Designing a minibinder against the hemin transport protein HemS

The target is HemS, a hemin transport protein from Burkholderiales, and the sequence used here may cover just one domain. The site is an exposed beta strand and the surface beside it. The binder is a 91-residue miniprotein that meets this site with its first strand and second helix.

Target sequence: MQPLDKSCVLDLLKDAALEKVSIMAFVGNAGMIQIHSGPVHKIAVMGPWINILDARFNLHLREDHIASAWVVKKPTVDGLVTSVELFDAKGDTIVMFFGERKPGTHELCEWRNVVERVAREGELCAA

Starting binder: GRYSLEDGEAAVLFEEDLKATLLVKNGKLTITLTRKLEDGSVETASKTFDAEEFFEKRFPDSEDPDMDILFFLDNVADAFKAGEFEDYLNQ

The predicted pose of the binder on its target:
Amino acid sequence: MQPLDKSCVLDLLKDAALEKVSIMAFVGNAGMIQIHSGPVHKIAVMGPWINILDARFNLHLREDHIASAWVVKKPTVDGLVTSVELFDAKGDTIVMFFGERKPGTHELCEWRNVVERVAREGELCAA
Amino acid sequence: GRYSLEDGEAAVLFEEDLKATLLVKNGKLTITLTRKLEDGSVETASKTFDAEEFFEKRFPDSEDPDMDILFFLDNVADAFKAGEFEDYLNQ
């Protein structure tokens, strides 16, 4: 697991939208998981809210509720899969982001590239 | 209860150098759209309302003020880009 500065989450979503990277977003709890798959087009910020405002995908994320963010590399039968995982102050998962993929396929190179670029830029800003 | 009428500001920043602002001050509510174009010029549109009347008309049964404002300003921004700013706000 590699730490990601939480301020990079907005940059990640903006870059994924700008580069038309199709993503998967996993949100859930002990009783359910909601999965959205597709590109992201409209990112907007209102105070502490980072917002996806696509016609069929609304996600409203409180940036100030993110206690930690992580880049996670997961070995799978289909190769390495990269996720970005956000956790609250209790250590519970807020959301997980992946590049869109089907079983039997490698992860999207454009997703891996965006994540690695955003993570690298975040490290360069750390003193 | 009713929507708060306290002075304040909400602003939404969009990816196209587009900003939508709702400002409440001295019982007035001003909506401003500002768009910076590629040539460096700035488009702007603004309209002022009585704050109490505006909130009662637009958000009479609000359960989540932040989301109501966000979705409203998103719709105003779409109308502004379509050249329909005044038409939308006069509804």

Every structure and binding outcome here comes from computation, and nothing has been measured.

At the start, the binder's first strand pairs with the target strand that runs from K42 to M46. Its second helix covers target M46, W49, N51, L53 and H60, and forms salt bridges to target K42. Each step mutates the binder and is compared with the current lead, initially the starting design.

Step 1 is V12I+L13F+L70F. V12 rests on target M46, L13 makes a backbone hydrogen bond to target V45, and L70 lies against target M46, N51 and L53. With these mutations, the binder is predicted to grip the target far worse. The strand slides, so that binder A11 pairs with target V45 and F13 with target I43. I12 moves to target K42, F70 touches target A44, M46 and L53, and the helix loses target W49. The added bulk may not fit the original pose, though no single mutation can be blamed.

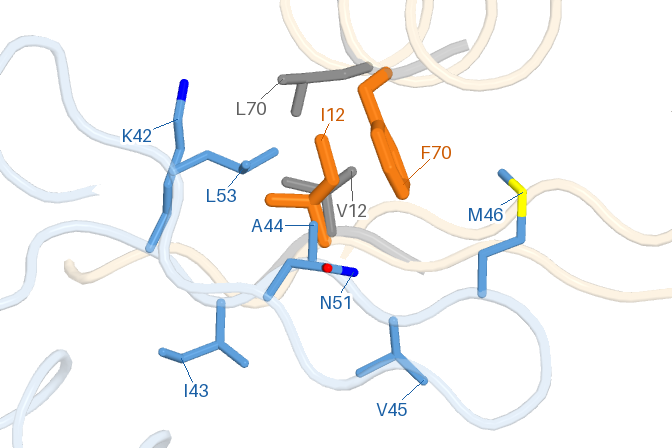
L70F and V12I near target K42 to M46, N51 and L53, with the old binder laid onto the new pose, old side chains gray, new ones orange and target residues blue. Each close-up shows one of several predicted models, with close polar atoms joined by dashes; the text goes by what most predictions agree on, which may be fewer bonds.

Step 2 is V12E alone, again replacing the valine on target M46. Its computed effect is to improve binding, and it becomes the current lead. The pose shifts, and E12 takes over from L13 the backbone bond to target V45. Binder L5 and A11 now cover target M46, while F14 leaves target A44 for target K14. The glutamate forms no salt bridge, so the benefit probably comes from the new alignment of the strands.

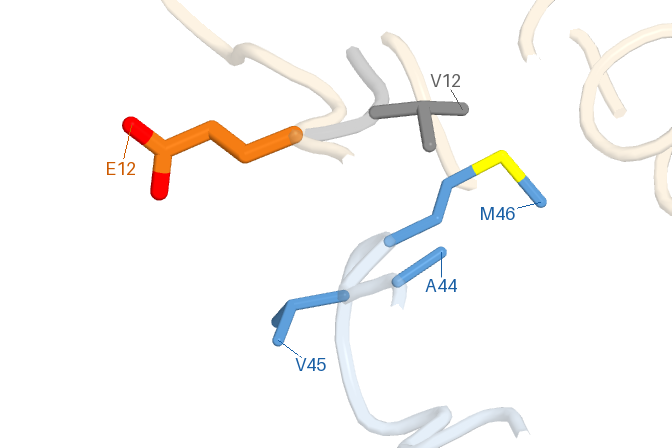
V12E beside target A44, V45 and M46.

Step 3 is E12V+D74I. E12 pairs with target V45, and D74 forms a salt bridge with target K42. This variant is expected to lose a great deal of affinity, and it has no reliable modelled pose. Since it is simply the starting design plus D74I, the isoleucine is the main suspect, probably because it cannot offer the lysine a polar partner.

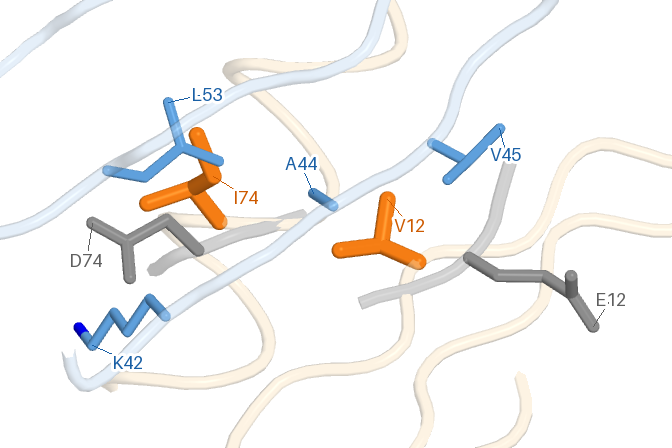
E12V and D74I with target K42, A44, V45 and L53.

Step 4 is F14Y+K19E+D74S. F14 leans on target K14 and bonds through its backbone to target I43, K19 has no lasting target contact, and D74 pairs with target K42. Under these mutations, predicted binding is better, and all three are carried forward. Y14 keeps the phenylalanine's contacts, E19 stays clear of the target, and S74 hydrogen bonds to target K42, including a bond involving backbone. A small polar residue seems able to replace the charge at 74, but the credit cannot be divided.

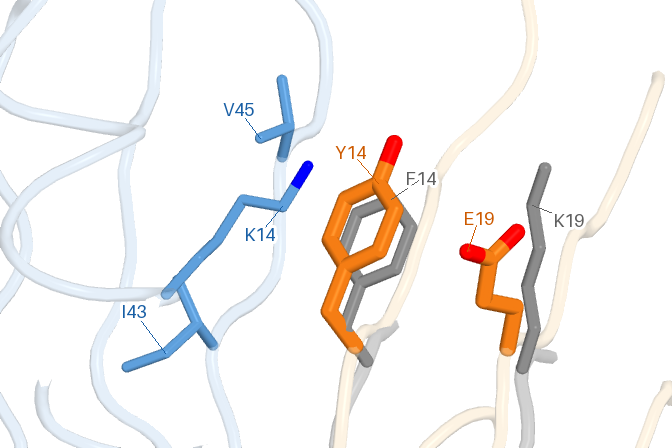
F14Y and K19E, with target K14, I43 and V45.

Step 5 is D78S, which removes the remaining salt bridge to target K42. With D78S, the binder's modelled grip is worse. S78 hardly reaches the lysine, and binder S74 loses its backbone-mediated bond to it. Serine is probably too short here, and it lacks the complementary charge.

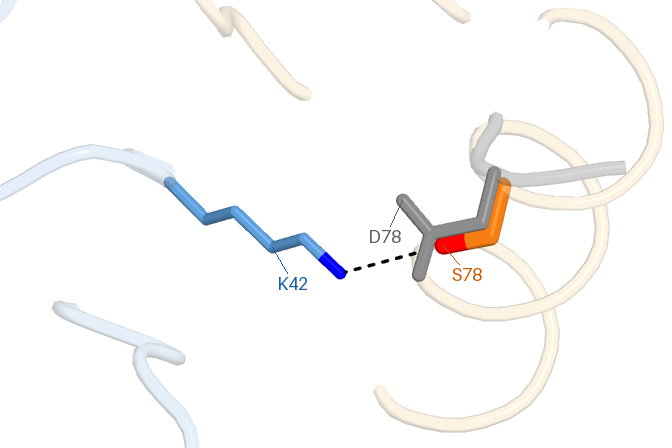
D78S beside target K42.

Step 6 is M67I+S74N. M67 lies against target H60, and S74 hydrogen bonds to target K42. The predicted effect is to reduce binding sharply. I67 makes no steady contact, N74 keeps a hydrogen bond but not the backbone-mediated one, and binder K81 comes close to the similarly charged target K42. The shorter, branched isoleucine may lack methionine's reach, although either mutation could be responsible.

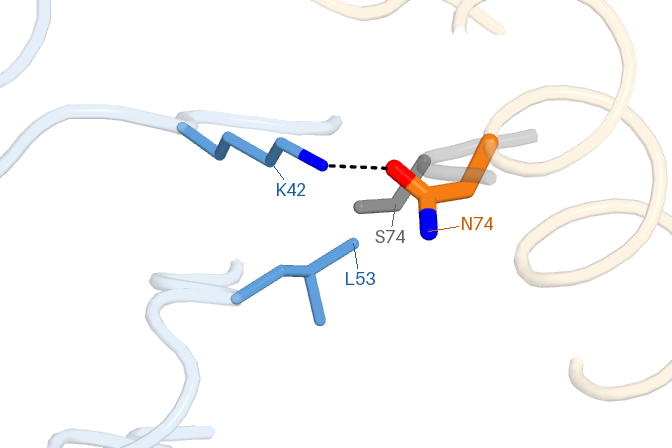
S74N with target K42 and L53.

Step 7 is A11V, at an alanine touching target M46. The variant is expected to keep roughly the affinity of the current lead, and it is not adopted. V11 touches the same methionine, which suggests room for a little more bulk but no reward for it.

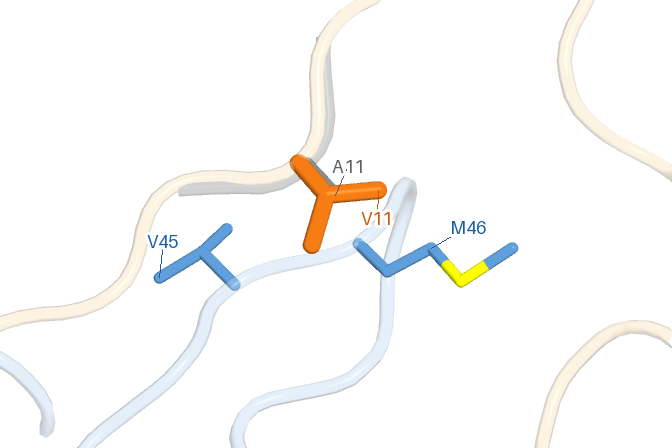
A11V beside target V45 and M46.

Step 8 is E15L+E56D. E15 rests against target K42, while E56, in the first helix, has no steady target contact. Under this pair, computed binding is better, and both mutations join the current lead. L15 contacts target H41 as well as K42, and D56 remains out of contact. The gain comes despite losing a salt bridge from binder E16 to target K20 and the backbone-mediated bond of S74. Leucine plausibly suits the histidine ring and the lysine's hydrocarbon stem, though E56D may contribute indirectly.

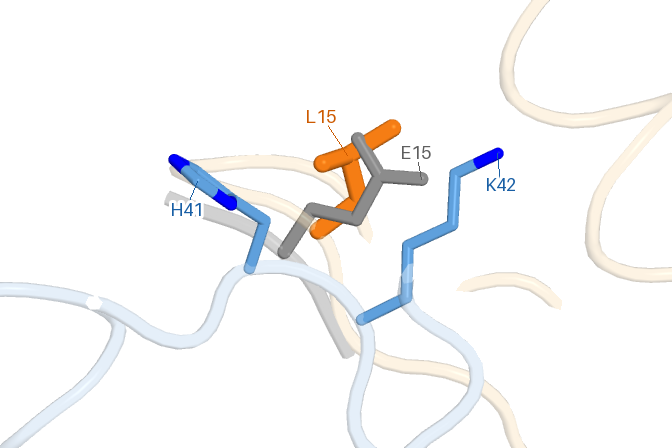
E15L beside target H41 and K42.

Step 9 is L13Y+F71L+D78P. L13 sits on target A44, F71 grazes target N58, and D78 holds the salt bridge to target K42. With these mutations, the predicted grip is far worse, and no dependable pose emerges. Proline removes the charge and tends to distort a helix, while tyrosine may crowd the space over the alanine. Either could explain the loss.

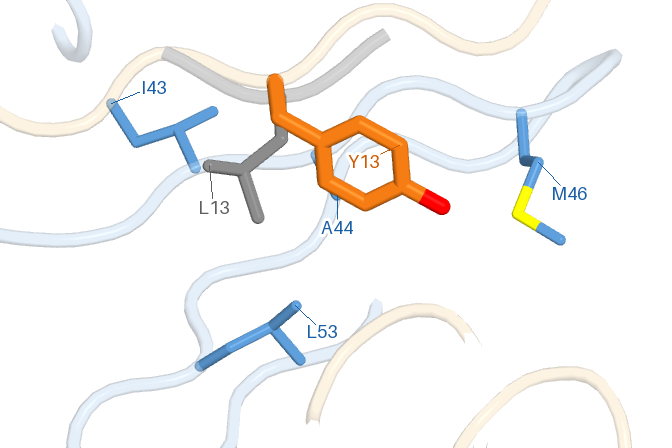
L13Y with target I43, A44, M46 and L53.

Step 10 is A11G+Y14R. A11 touches target M46, and Y14 lies against target K14 and I43 while pairing with the I43 backbone. The modelled effect is a large drop in binding, with no trustworthy pose. Glycine gives up a contact and can loosen a strand, and arginine would bring positive charge toward a target lysine, so both are plausible causes.

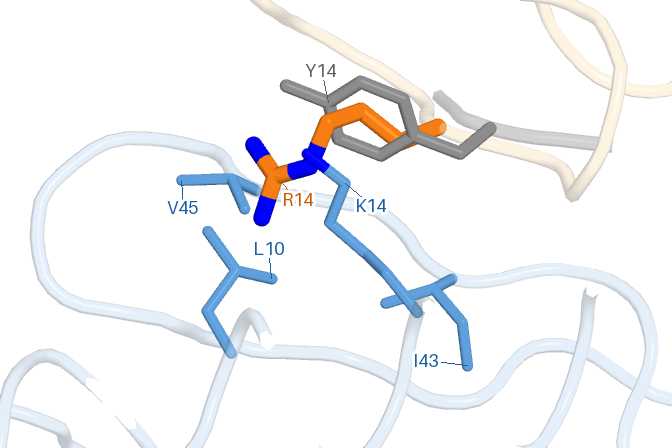
Y14R near target L10, K14, I43 and V45, with the variant laid onto the earlier design's pose.

Step 11 is E12D+Y14A+L15D. E12 pairs with target V45, Y14 covers target K14 and I43, and L15 covers target H41 and K42. This variant is predicted to lose affinity. Both backbone bonds survive, but A14 loses the side-chain packing and D15 touches only target K42. Binder E16 regains its salt bridge to target K20 without rescuing the design. Strand pairing apparently needs support from the side chains around it.

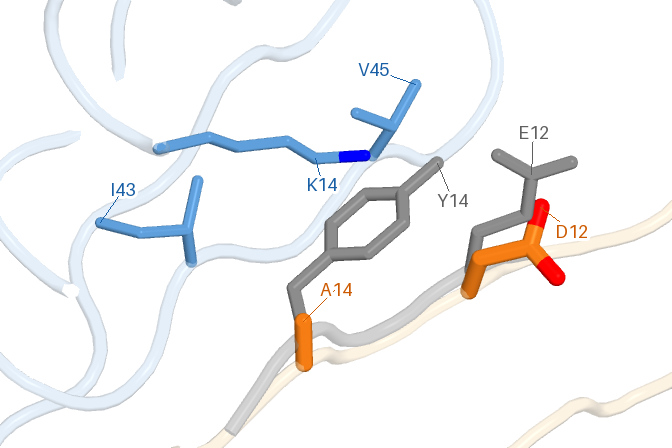
Y14A and E12D with target K14, I43 and V45.

Step 12 is Y14F+E16D. Y14 contacts target K14 and I43, and the loop residue E16 only brushes target L18 and H41. Under this pair, predicted binding is essentially unaffected, so the current lead stays. F14 keeps target K14 and the backbone bond but loses the packing on target I43, while D16 forms a salt bridge with target K20. Unless the two changes offset each other, the ring at 14 matters more than its hydroxyl.

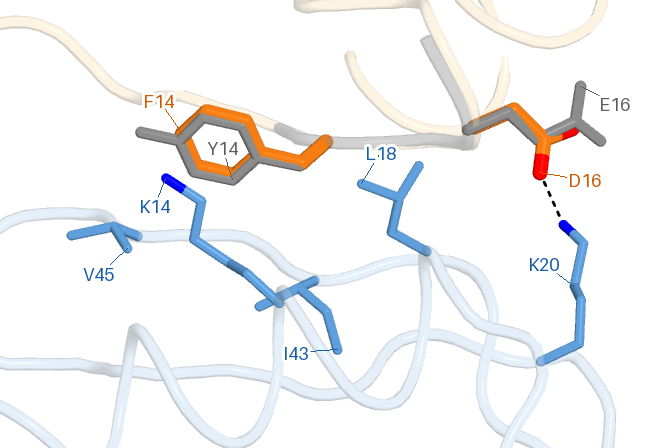
Y14F and E16D with target K14, L18, K20, I43 and V45.

Step 13 is L5I+E16L+M67Q. L5 touches target M46, E16 skims target L18 and H41, and M67 rests on target H60. With these mutations, the computed grip is far worse. I5 keeps its contact and L16 settles against target L18 and K20, but Q67 has no steady partner. As in step 6, a large loss accompanies losing target H60, which points toward M67 without isolating it.

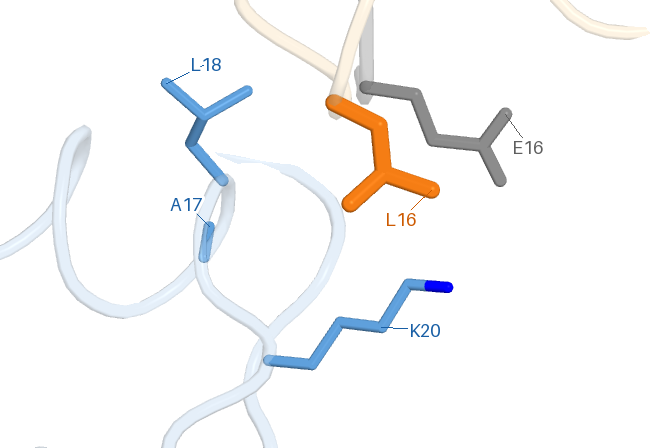
E16L with target A17, L18 and K20.

Step 14 is A11R+I69R, replacing two residues that contact target M46. The expected effect is to reduce binding greatly, and the complex has no reliable pose. Two long, charged side chains are probably a poor substitute for the nonpolar surface around that methionine.

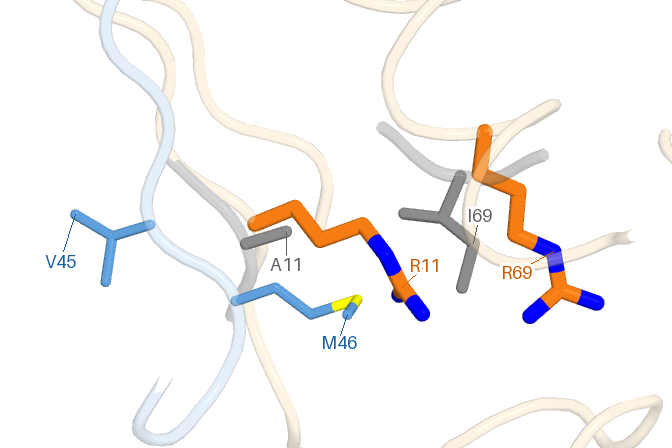
A11R and I69R with target V45 and M46.

Step 15 is S4M+L13I+S74W. S4 grazes target M46, L13 sits on target A44, and S74 hydrogen bonds to target K42. This variant is predicted to lose much of its affinity, and it cannot be placed with confidence. Tryptophan at 74 is the likeliest cause, since it echoes step 3 in putting a bulky, hydrophobic group beside the lysine, but the other mutations may contribute.

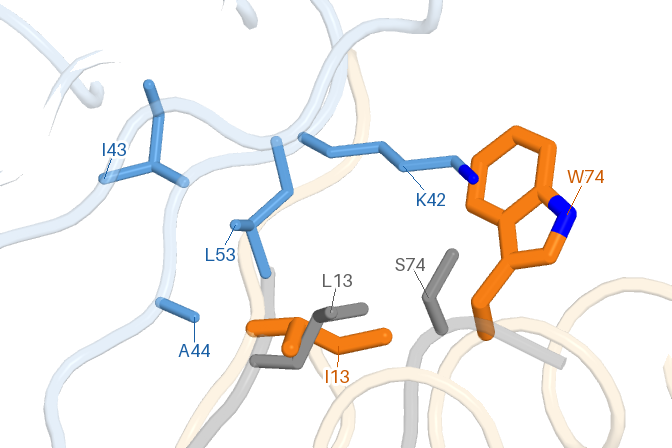
L13I and S74W with target K42, I43, A44 and L53.

Step 16 is L70R, at the leucine spanning target M46 and L53. Under L70R, modelled binding is far worse. R70 keeps both contacts and adds a hydrogen bond to target N51, while binder L5 loses target M46. One hydrogen bond probably cannot repay the cost of placing a charge in this nonpolar patch.

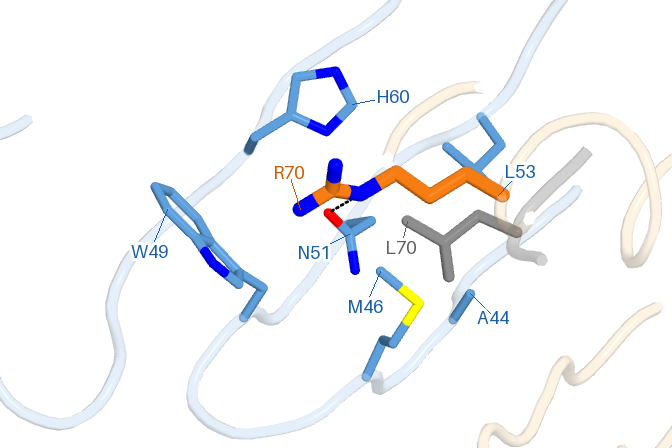
L70R among target A44, M46, W49, N51, L53 and H60.

Step 17 is L5I+L70H. Both leucines touch target M46, and L70 also touches target L53. With this pair, the binder is expected to grip far worse, and no convincing pose appears. I5 kept its contact in step 13, so suspicion falls mainly on the polar histidine ring.

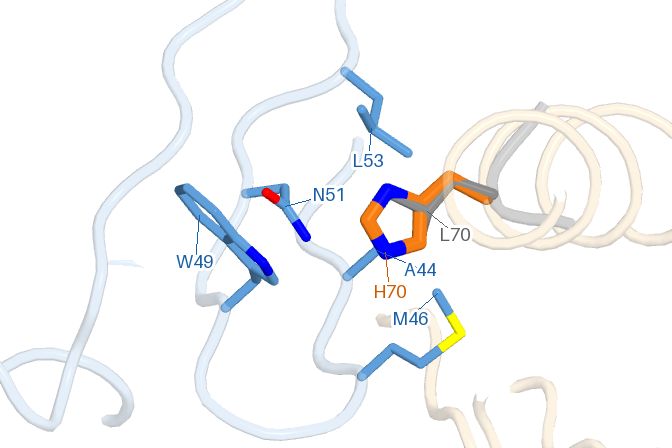
L70H among target A44, M46, W49, N51 and L53.

Step 18 is T21E, at a second-strand residue with no steady target contact. It is predicted to do essentially nothing to binding and is not kept. E21 also makes no contact, as fits a position outside the interface.

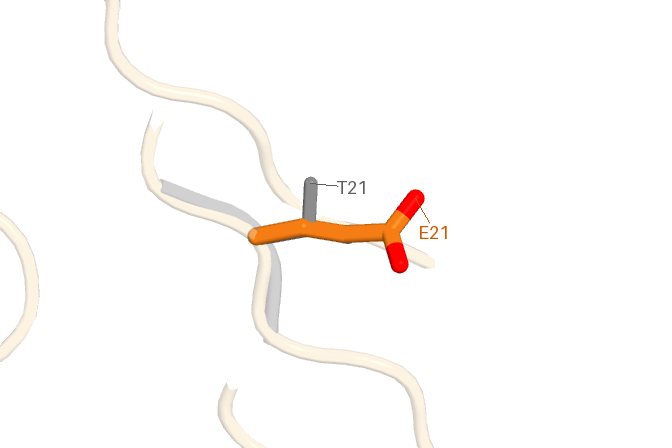
T21E, with no target residue close enough to be drawn.

Step 19 is L5F+L15K+L70I. L5 touches target M46, L15 covers target H41 and K42, and L70 spans target M46 and L53. The variant is expected to lose affinity by a wide margin. F5 leaves the target, and K15 loses target H41 while bringing positive charge close to target K42. I70 keeps its contacts and adds target A44, so the changes at 5 and 15 offer the clearer explanations, though isoleucine is not cleared.

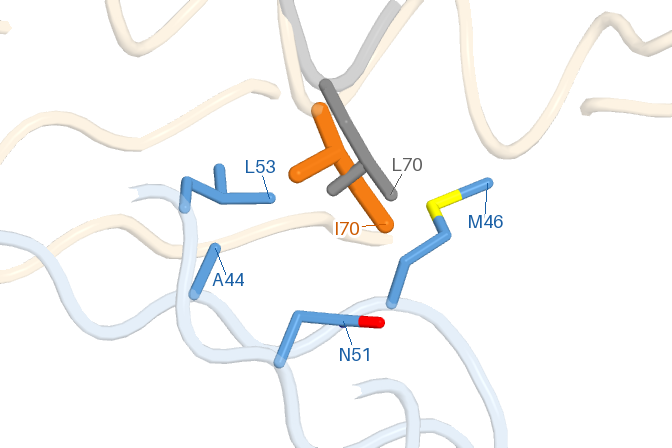
L70I with target A44, M46, N51 and L53.

The best design overall is the one from step 8, carrying V12E+F14Y+E15L+K19E+E56D+D74S. It is predicted to bind far better than the start, with a confidently modelled interface.

Final binder: GRYSLEDGEAAELYLEDLEATLLVKNGKLTITLTRKLEDGSVETASKTFDAEEFFDKRFPDSEDPDMDILFFLSNVADAFKAGEFEDYLNQ

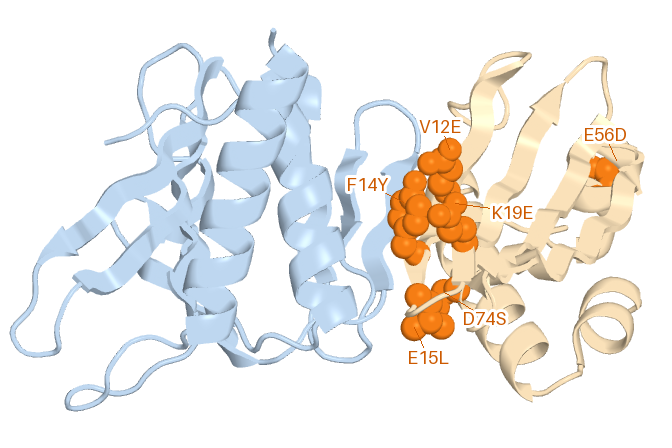
The whole final complex, with the target pale blue, the binder pale orange and side chains that differ from the start as orange spheres.

The predictions favor a binder that pairs with the target's exposed strand, with binder E12 bonded through its backbone to target V45 and Y14 to target I43. Around that pairing, they favor leucine at 13 over target A44, an aromatic ring at 14 against target K14, and leucine at 15 against target H41 and K42.

They also favor nonpolar cover for target M46, supplied by binder L5, A11, I69 and L70, with valine tolerated at 11. Every variant that replaces L70 fares much worse, as does every one that replaces M67, the partner of target H60, although only L70R was tested alone. Target K42 is best met by a small polar residue at 74 and an aspartate at 78. The things to avoid are bulky hydrophobic residues at 74, positive charge near target K14 or K42, and new charged or polar groups in the patch formed by target M46 and L53.